Q: One cysteine sits in a loop at an otherwise helical site on this target, a bacterial UPF0033 domain-containing protein. How does my 65-residue minibinder meet that site?

Target: MGLFSKKTEPAHGAGQSTQAVLPDGTRLVIKQQINCLGDSCPRPQLMTKKALSTAVPGDAFEVLIDNATSMEAIPPMMKDLRSSHLATVRADRCWHVYVRKD

Starting binder: PSMEEIAEALESQQRKMQRIIELLERRVEAKRNAGEPEDPELEEILMLQKIAYYTLLAIKRRILQ

Predicted starting complex, target first:
């Protein structure tokens, strides 16, 4: 089972979590997958900011992005959001950017 | 326009954005030092300027690669 996103069934409730294994082997519980496929700048950056602004420490997010400029702009934002960039993983059609609220 | 001219324009834009961020940060700090209530609109504007700045840096990297 690689880092491929799973198709999800309709949610049974808010906050359904998934898990990811980062390239360094770290296991991460994903509070929310943020789907930014097809988005142009700066929507992926704004959606990431929005999620982290209301997050509690330890909340982790997987951001799906197919815009390279937006993908590259997210890691340097993290300190301003009291957050950490954990990894960026290339997939077939996008990048998966993993961030966590500090 | 040459790539050199484009690079110079991007550097000029970057410097202007850095200055705007510095001024906004000084205004936020001045309000805090004066004991004024926090200004959430000002803080949102500051964050949006930082997002734009990091986006510009990504654009520069891609254009000048």
């Amino acid at each position: 089972m690689g880092l491929f996103s799973k198709k999800t069934e309709p949610a049974h409730g808010a906050g359904q979590s998934t898990q990811a294994v980062l390239p360094d082997g770290t296991r991460l519980v994903i509070k929310q997958q943020i789907n930014c496929l097809g988005d142009s700048c700066p929507r992926p950056q704004l959606m990431t900011k929005k999620a982290l602004s209301t997050a509690v420490p330890g909340d982790a997010f997987e951001v799906l992005i197919d815009n390279a400029t937006s993908m590259e702009a997210i890691p340097p934002m993290m300190k301003d959001l009291r957050s950490s960039h954990l990894a960026t993983v290339r997939a077939d059609r996008c990048w998966h950017v993993y961030v966590r609220k500090d | 326009p040459s790539m050199e001219e484009i690079a110079e324009a991007l550097e000029s834009q970057q410097r202007k954005m850095q200055r705007i961020i510095e001024l906004l940060e000084r205004r936020v700090e001045a309000k805090r030092n004066a004991g004024e209530p926090e200004d959430p609109e000002l803080e949102e504007i500051l964050m949006l300027q930082k997002i734009a700045y990091y986006t510009l840096l990504a654009i520069k990297r891609r254009i000048l690669q």

A: Through its second helix. The binder's T55 rests against that cysteine, C41, and hydrogen-bonds to the target's Q45. Nearby, binder residues I51 and Y54 cover the target's M77. Salt bridges run from the binder's E44, K50 and R61 to the target's K49, D80 and E72, respectively. All structures and binding effects here are model predictions, and experiments might show something different.

Q: I can only afford changes that improve binding. With the starting binder as the working design, does L48→S plus I51→M qualify?

A: It doesn't; predicted binding is flat. L48 only grazes the target's L46, and serine makes no lasting contact. M51 keeps isoleucine's packing against the target's Q45, K49 and M77 and adds L46, while the binder's R62 reaches the target's A68. The extra contacts bring no net gain, so neither change is kept.

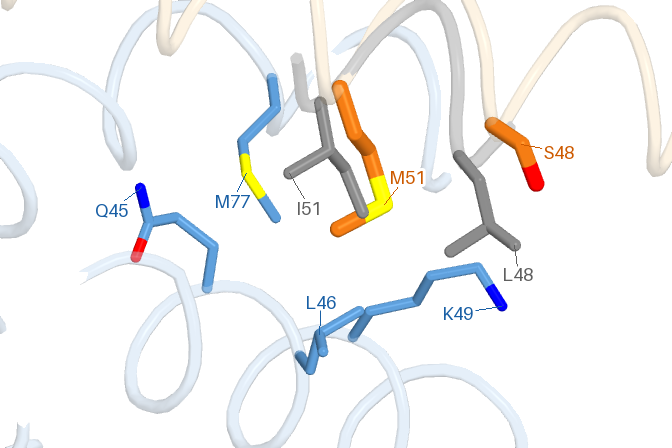
I51→M and L48→S, with old side chains in gray, new ones in orange, and target residues Q45, L46, K49 and M77 in blue. Throughout, dashed lines are the polar contacts of just the one model drawn; the description keeps to bonds found in a majority of the models.

Q: Is complex formation favoured or disfavoured by K50→I with R61→N?

A: Disfavoured, the model says. The step removes the positive charges that pair with the target's D80 and E72, and no reliable bound structure emerges. Losing those salt bridges is a plausible cause, though the two effects can't be separated here. Both changes are dropped.

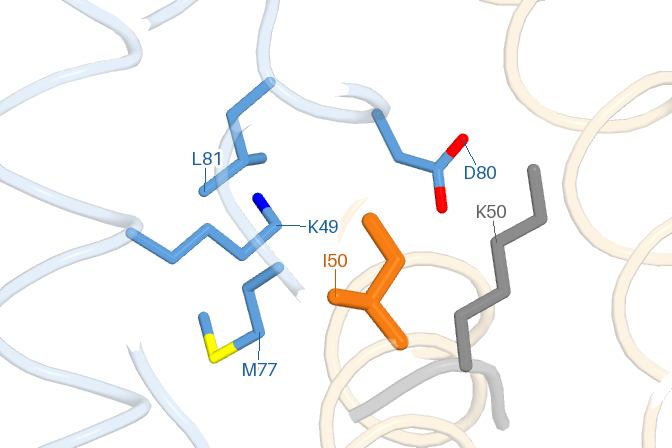
K50→I beside the target's K49, M77, D80 and L81.

Q: Is the version with K50→A and Y54→W a better binder than the working design?

A: No, it's predicted to be far poorer, and it is discarded. Y54 lies against the target's P76 and M77 and hydrogen-bonds to D80. Tryptophan is bulkier and lacks the hydroxyl, while alanine can't replace K50's salt bridge. The pair may leave D80 without partners, but the new complex is too uncertain to tell.

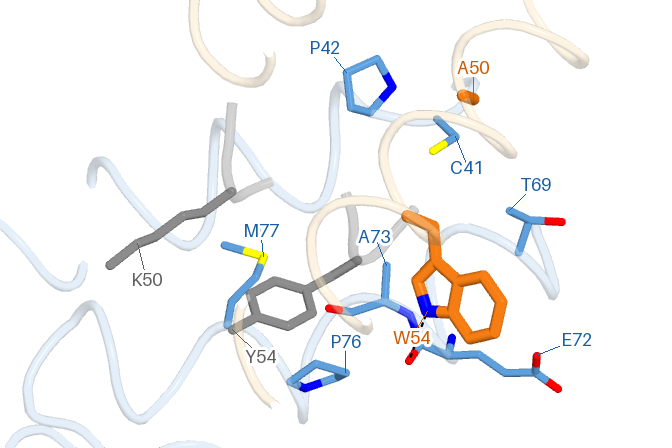
Y54→W and K50→A, with target residues including A73, P76 and M77.

Q: Does M47→L earn a place in my budget?

A: It does; predicted binding goes up, and L47 enters the working design. Methionine touches the target's K49, D80 and L81. Leucine keeps K49 and L81, and the binder's neighbouring L48 now settles against K49 too. A compact, less flexible side chain may fit this spot more easily, even without reaching D80.

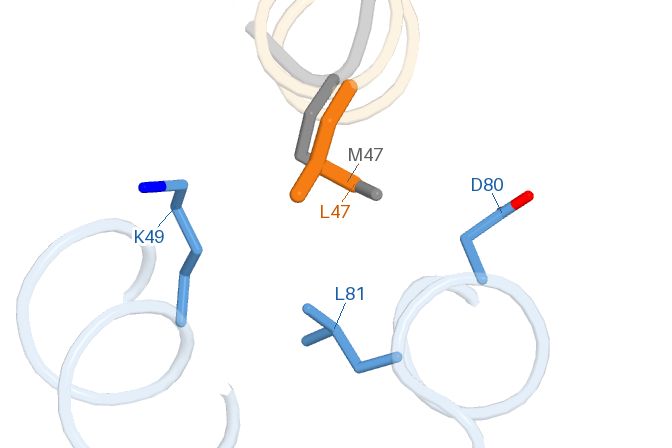
M47→L among the target's K49, D80 and L81.

Q: Do L48→I and R62→E together favour the complex or disfavour it?

A: They are predicted to disfavour it, so neither stays. I48 gives up leucine's packing on the target's K49 and merely brushes L46. E62 retains arginine's hydrogen bond to the target's T69 but loses its packing against A68 and T69, and the binder's A58 slips off the target's A73. Thinner packing could explain this, as could a new negative charge near the target's E72.

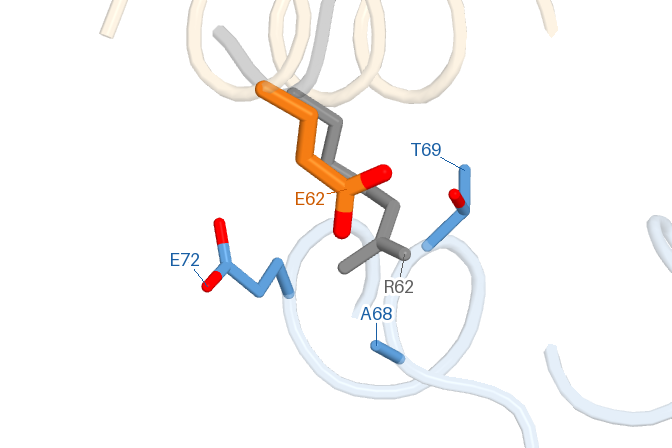
R62→E near the target's A68, T69 and E72.

Q: My supervisor wants to know about R61→I. Does it bind better than the working design?

A: No, they're on par in the predictions, and R61 remains. The salt bridge to the target's E72 disappears, and isoleucine finds no stable contact in its place. That bridge seems to add little, perhaps because water competes well for charges at the edge of an interface.

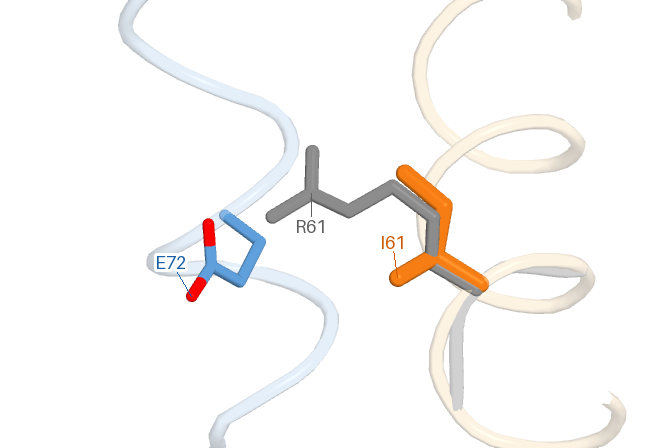
R61→I opposite the target's E72.

Q: Would Y54→L qualify as an improvement worth paying for?

A: It wouldn't; computed binding falls sharply, and the model can't place the binder with confidence. Leucine is still hydrophobic, but has neither the flat ring that covers the target's P76 and M77 nor the hydroxyl that reaches D80. This lone change suggests that tyrosine itself matters, without separating ring from hydroxyl. Y54 stays.

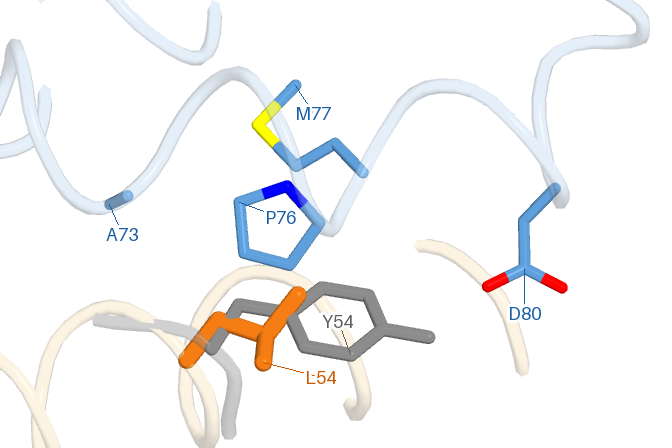
Y54→L with the target's A73, P76, M77 and D80.

Q: Is association favoured or disfavoured by E44→K with I51→V?

A: Strongly disfavoured in the model, so both are rejected. Lysine puts a like charge where E44 pairs with the target's K49, and valine shortens the side chain that fits among the target's Q45, K49 and M77. Repulsion, a packing gap or both could be responsible; there is no dependable structure to inspect.

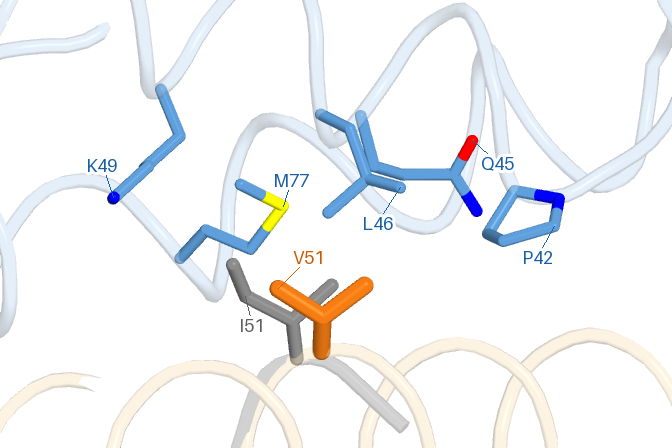
I51→V amid the target's P42, Q45, L46, K49 and M77.

Q: Does the L56→F version outdo the working design?

A: Yes, it's predicted to be the better binder, and F56 is carried forward. Although this position lies on the binding helix, neither side chain holds a contact with the target, so the contacts don't explain the gain.

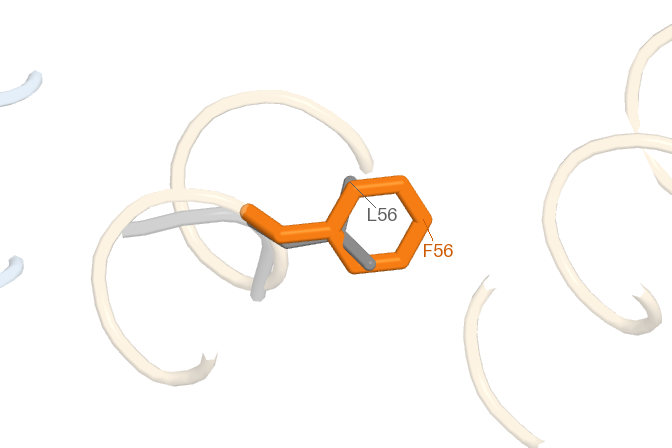
L56→F, with no target residue near enough to draw.

Q: Should my budget stretch to R61→A with R62→L?

A: It shouldn't; expected binding drops steeply, leaving no trustworthy bound arrangement, and both arginines stay. R61 pairs with the target's E72, and R62 leans on T69. Since R61→I is tolerated, suspicion falls on the change at 62 or on losing both positive charges together, but no step isolates R62.

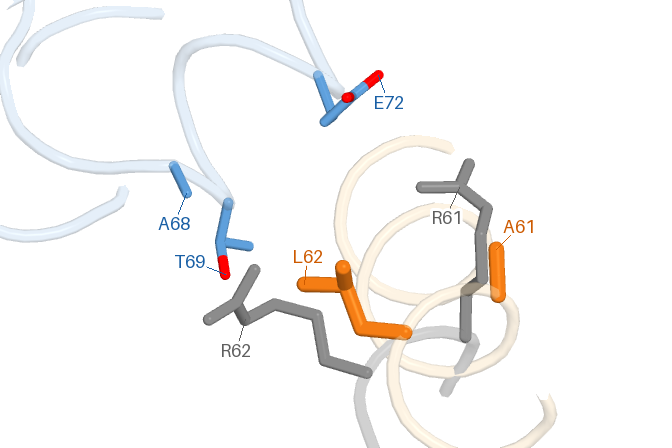
R62→L and R61→A alongside the target's A68, T69 and E72.

Q: Which way does complex formation go with L48→D and Y53→L?

A: It's predicted to be favoured, and both join the working design. D48 turns a packing contact with the target's K49 into a salt bridge, alongside the one from the binder's E44. Position 53 has no persistent contact before or after, though the binder's Y54 now also presses against the target's D80. The new charge pair is an attractive explanation, but this step can't assign it the credit.

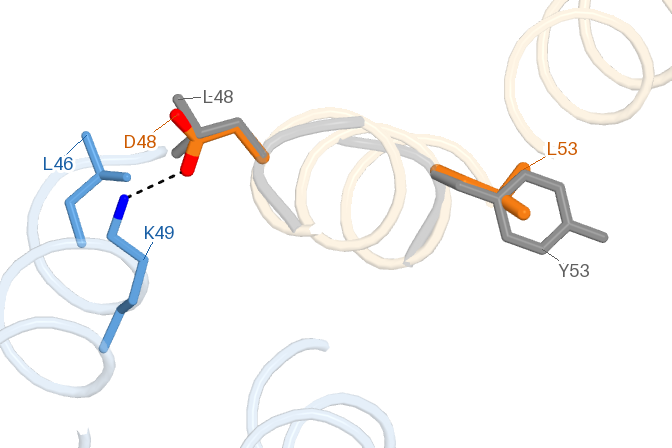
L48→D and Y53→L with the target's L46 and K49.

Q: Can I tell my supervisor that K50→R plus R61→M makes a better binder?

A: No, it's modelled as a poorer one and is set aside. R50 keeps the salt bridge to the target's D80 but loses lysine's packing there, and M61 gives up the bridge to E72. Given the earlier tolerance at 61, arginine's broader tip may fit less well at 50, although methionine could also contribute.

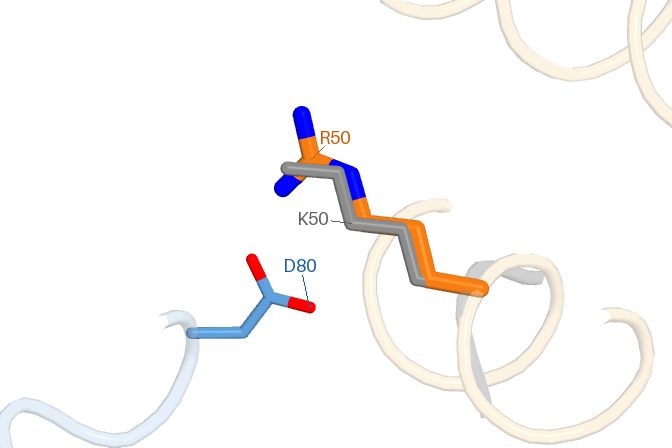
K50→R facing the target's D80.

Q: Does L23→A with I59→H make the cut for funding?

A: It does; computed binding rises, and both are adopted. Position 23, on the binder's first helix, has no regular contact with the target in either form. H59 only skims the target's T69, where isoleucine sits snugly, and the binder's K50 loses its packing against D80 while keeping the salt bridge. These contacts don't account for the improvement.

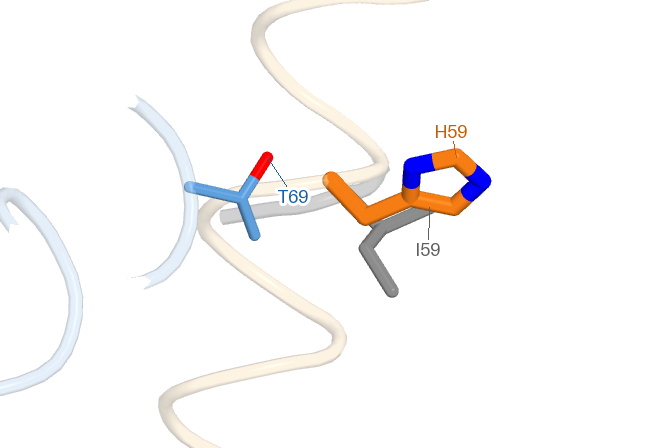
I59→H next to the target's T69.

Q: Is the complex favoured or disfavoured by L47→D?

A: Heavily disfavoured, by prediction, so L47 stays. Leucine rests against the target's K49, whereas aspartate makes no sustained contact and the binder shifts position. An acid near K49 is evidently not always useful: position 47 probably needs to meet the lysine's hydrocarbon stem, where a charge would be costly to bury.

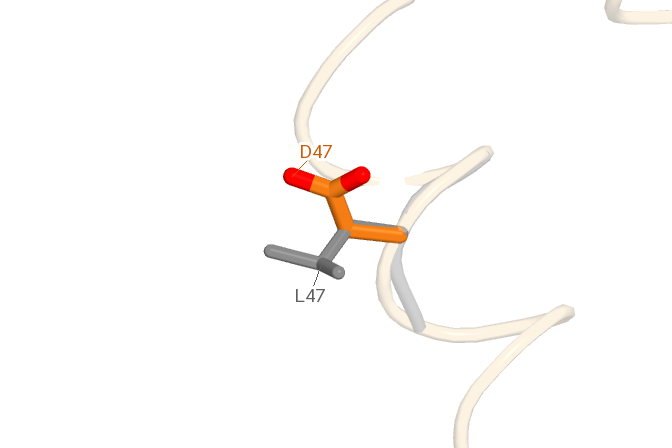
L47→D, with the old binder overlaid on the new pose and no target residue close enough to draw.

Q: Is the L47→M version, restoring the original residue, better than the working design?

A: No, it's expected to bind more weakly, and leucine is retained. Methionine keeps the target's K49 and regains D80 and L81, and the binder's K50 packs against D80 again. Leucine thus comes out ahead in two different backgrounds, suggesting that fit matters more here than reach.

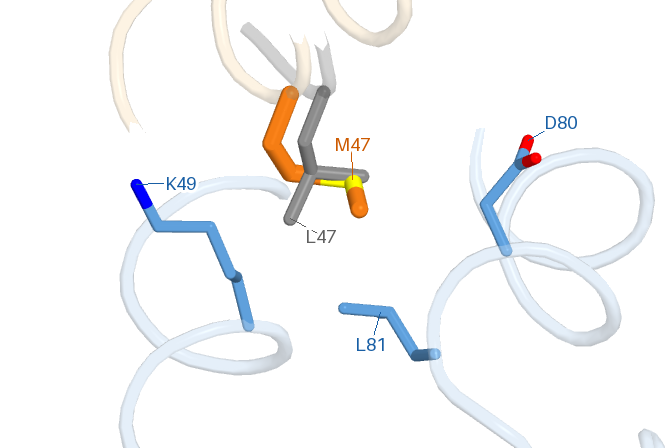
L47→M against the target's K49, D80 and L81.

Q: Does E44→D justify the expense?

A: It doesn't; modelled binding is about level, so E44 remains. Aspartate still forms the salt bridge with the target's K49, which suggests that either length of acid can serve here.

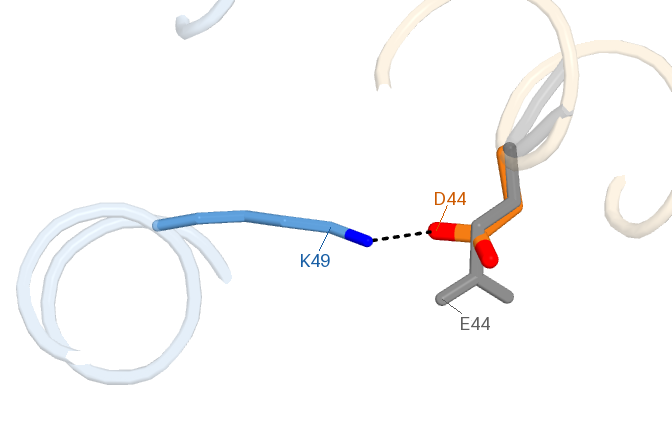
E44→D beside the target's K49.

Q: Do D48→L and A58→V favour or disfavour complex formation?

A: They greatly disfavour it in the predictions, and neither is taken up. L48 trades the salt bridge with the target's K49 for packing. V58 extends alanine's contact with the target's T69 to E72 and A73, and the binder's R62 gains a hydrogen bond to T69. The lost charge pair may outweigh these additions, or valine may crowd a close approach between helices.

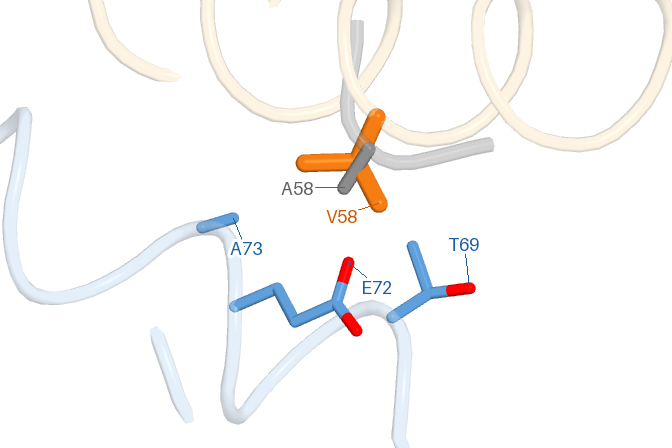
A58→V with the target's T69, E72 and A73.

Q: Which design is best overall?

A: The one carrying L23→A, M47→L, L48→D, Y53→L, L56→F and I59→H. It is predicted to bind far better than the start, with a confidently modelled interface.

Its sequence: PSMEEIAEALESQQRKMQRIIEALERRVEAKRNAGEPEDPELEEILLDQKIALYTFLAHKRRILQ

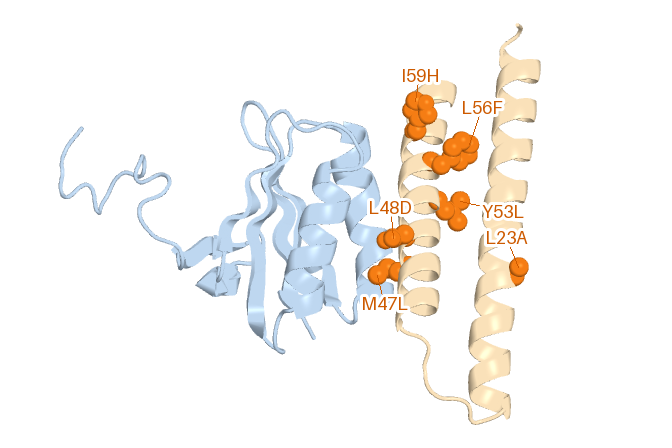
The whole final complex, with the target pale blue, the binder pale orange and side chains that differ from the start as orange spheres.

Q: What does this target want from a binder?

A: The predictions favour a helix with a hydrophobic centre and matched charges around it. For the target's K49, that means acids at binder positions 44 and 48 and leucine at 47. For the patch around M77, it means tyrosine at 54 and isoleucine, or perhaps methionine, at 51. The target's D80 takes the tyrosine's hydroxyl and a lysine at 50. The binder's T55, never varied, meets C41 and Q45, while its small A58 and long R62 lie against T69. The salt bridge from 61 looks dispensable by itself, and F56 helps for reasons the contacts don't reveal.

The clearest things to avoid are leucine at 54 and aspartate at 47, with methionine at 47 a lesser setback. On the weaker evidence of paired changes, the predictions also discourage lysine at 44, valine at 51 or 58, tryptophan at 54, and replacing K50 or R62.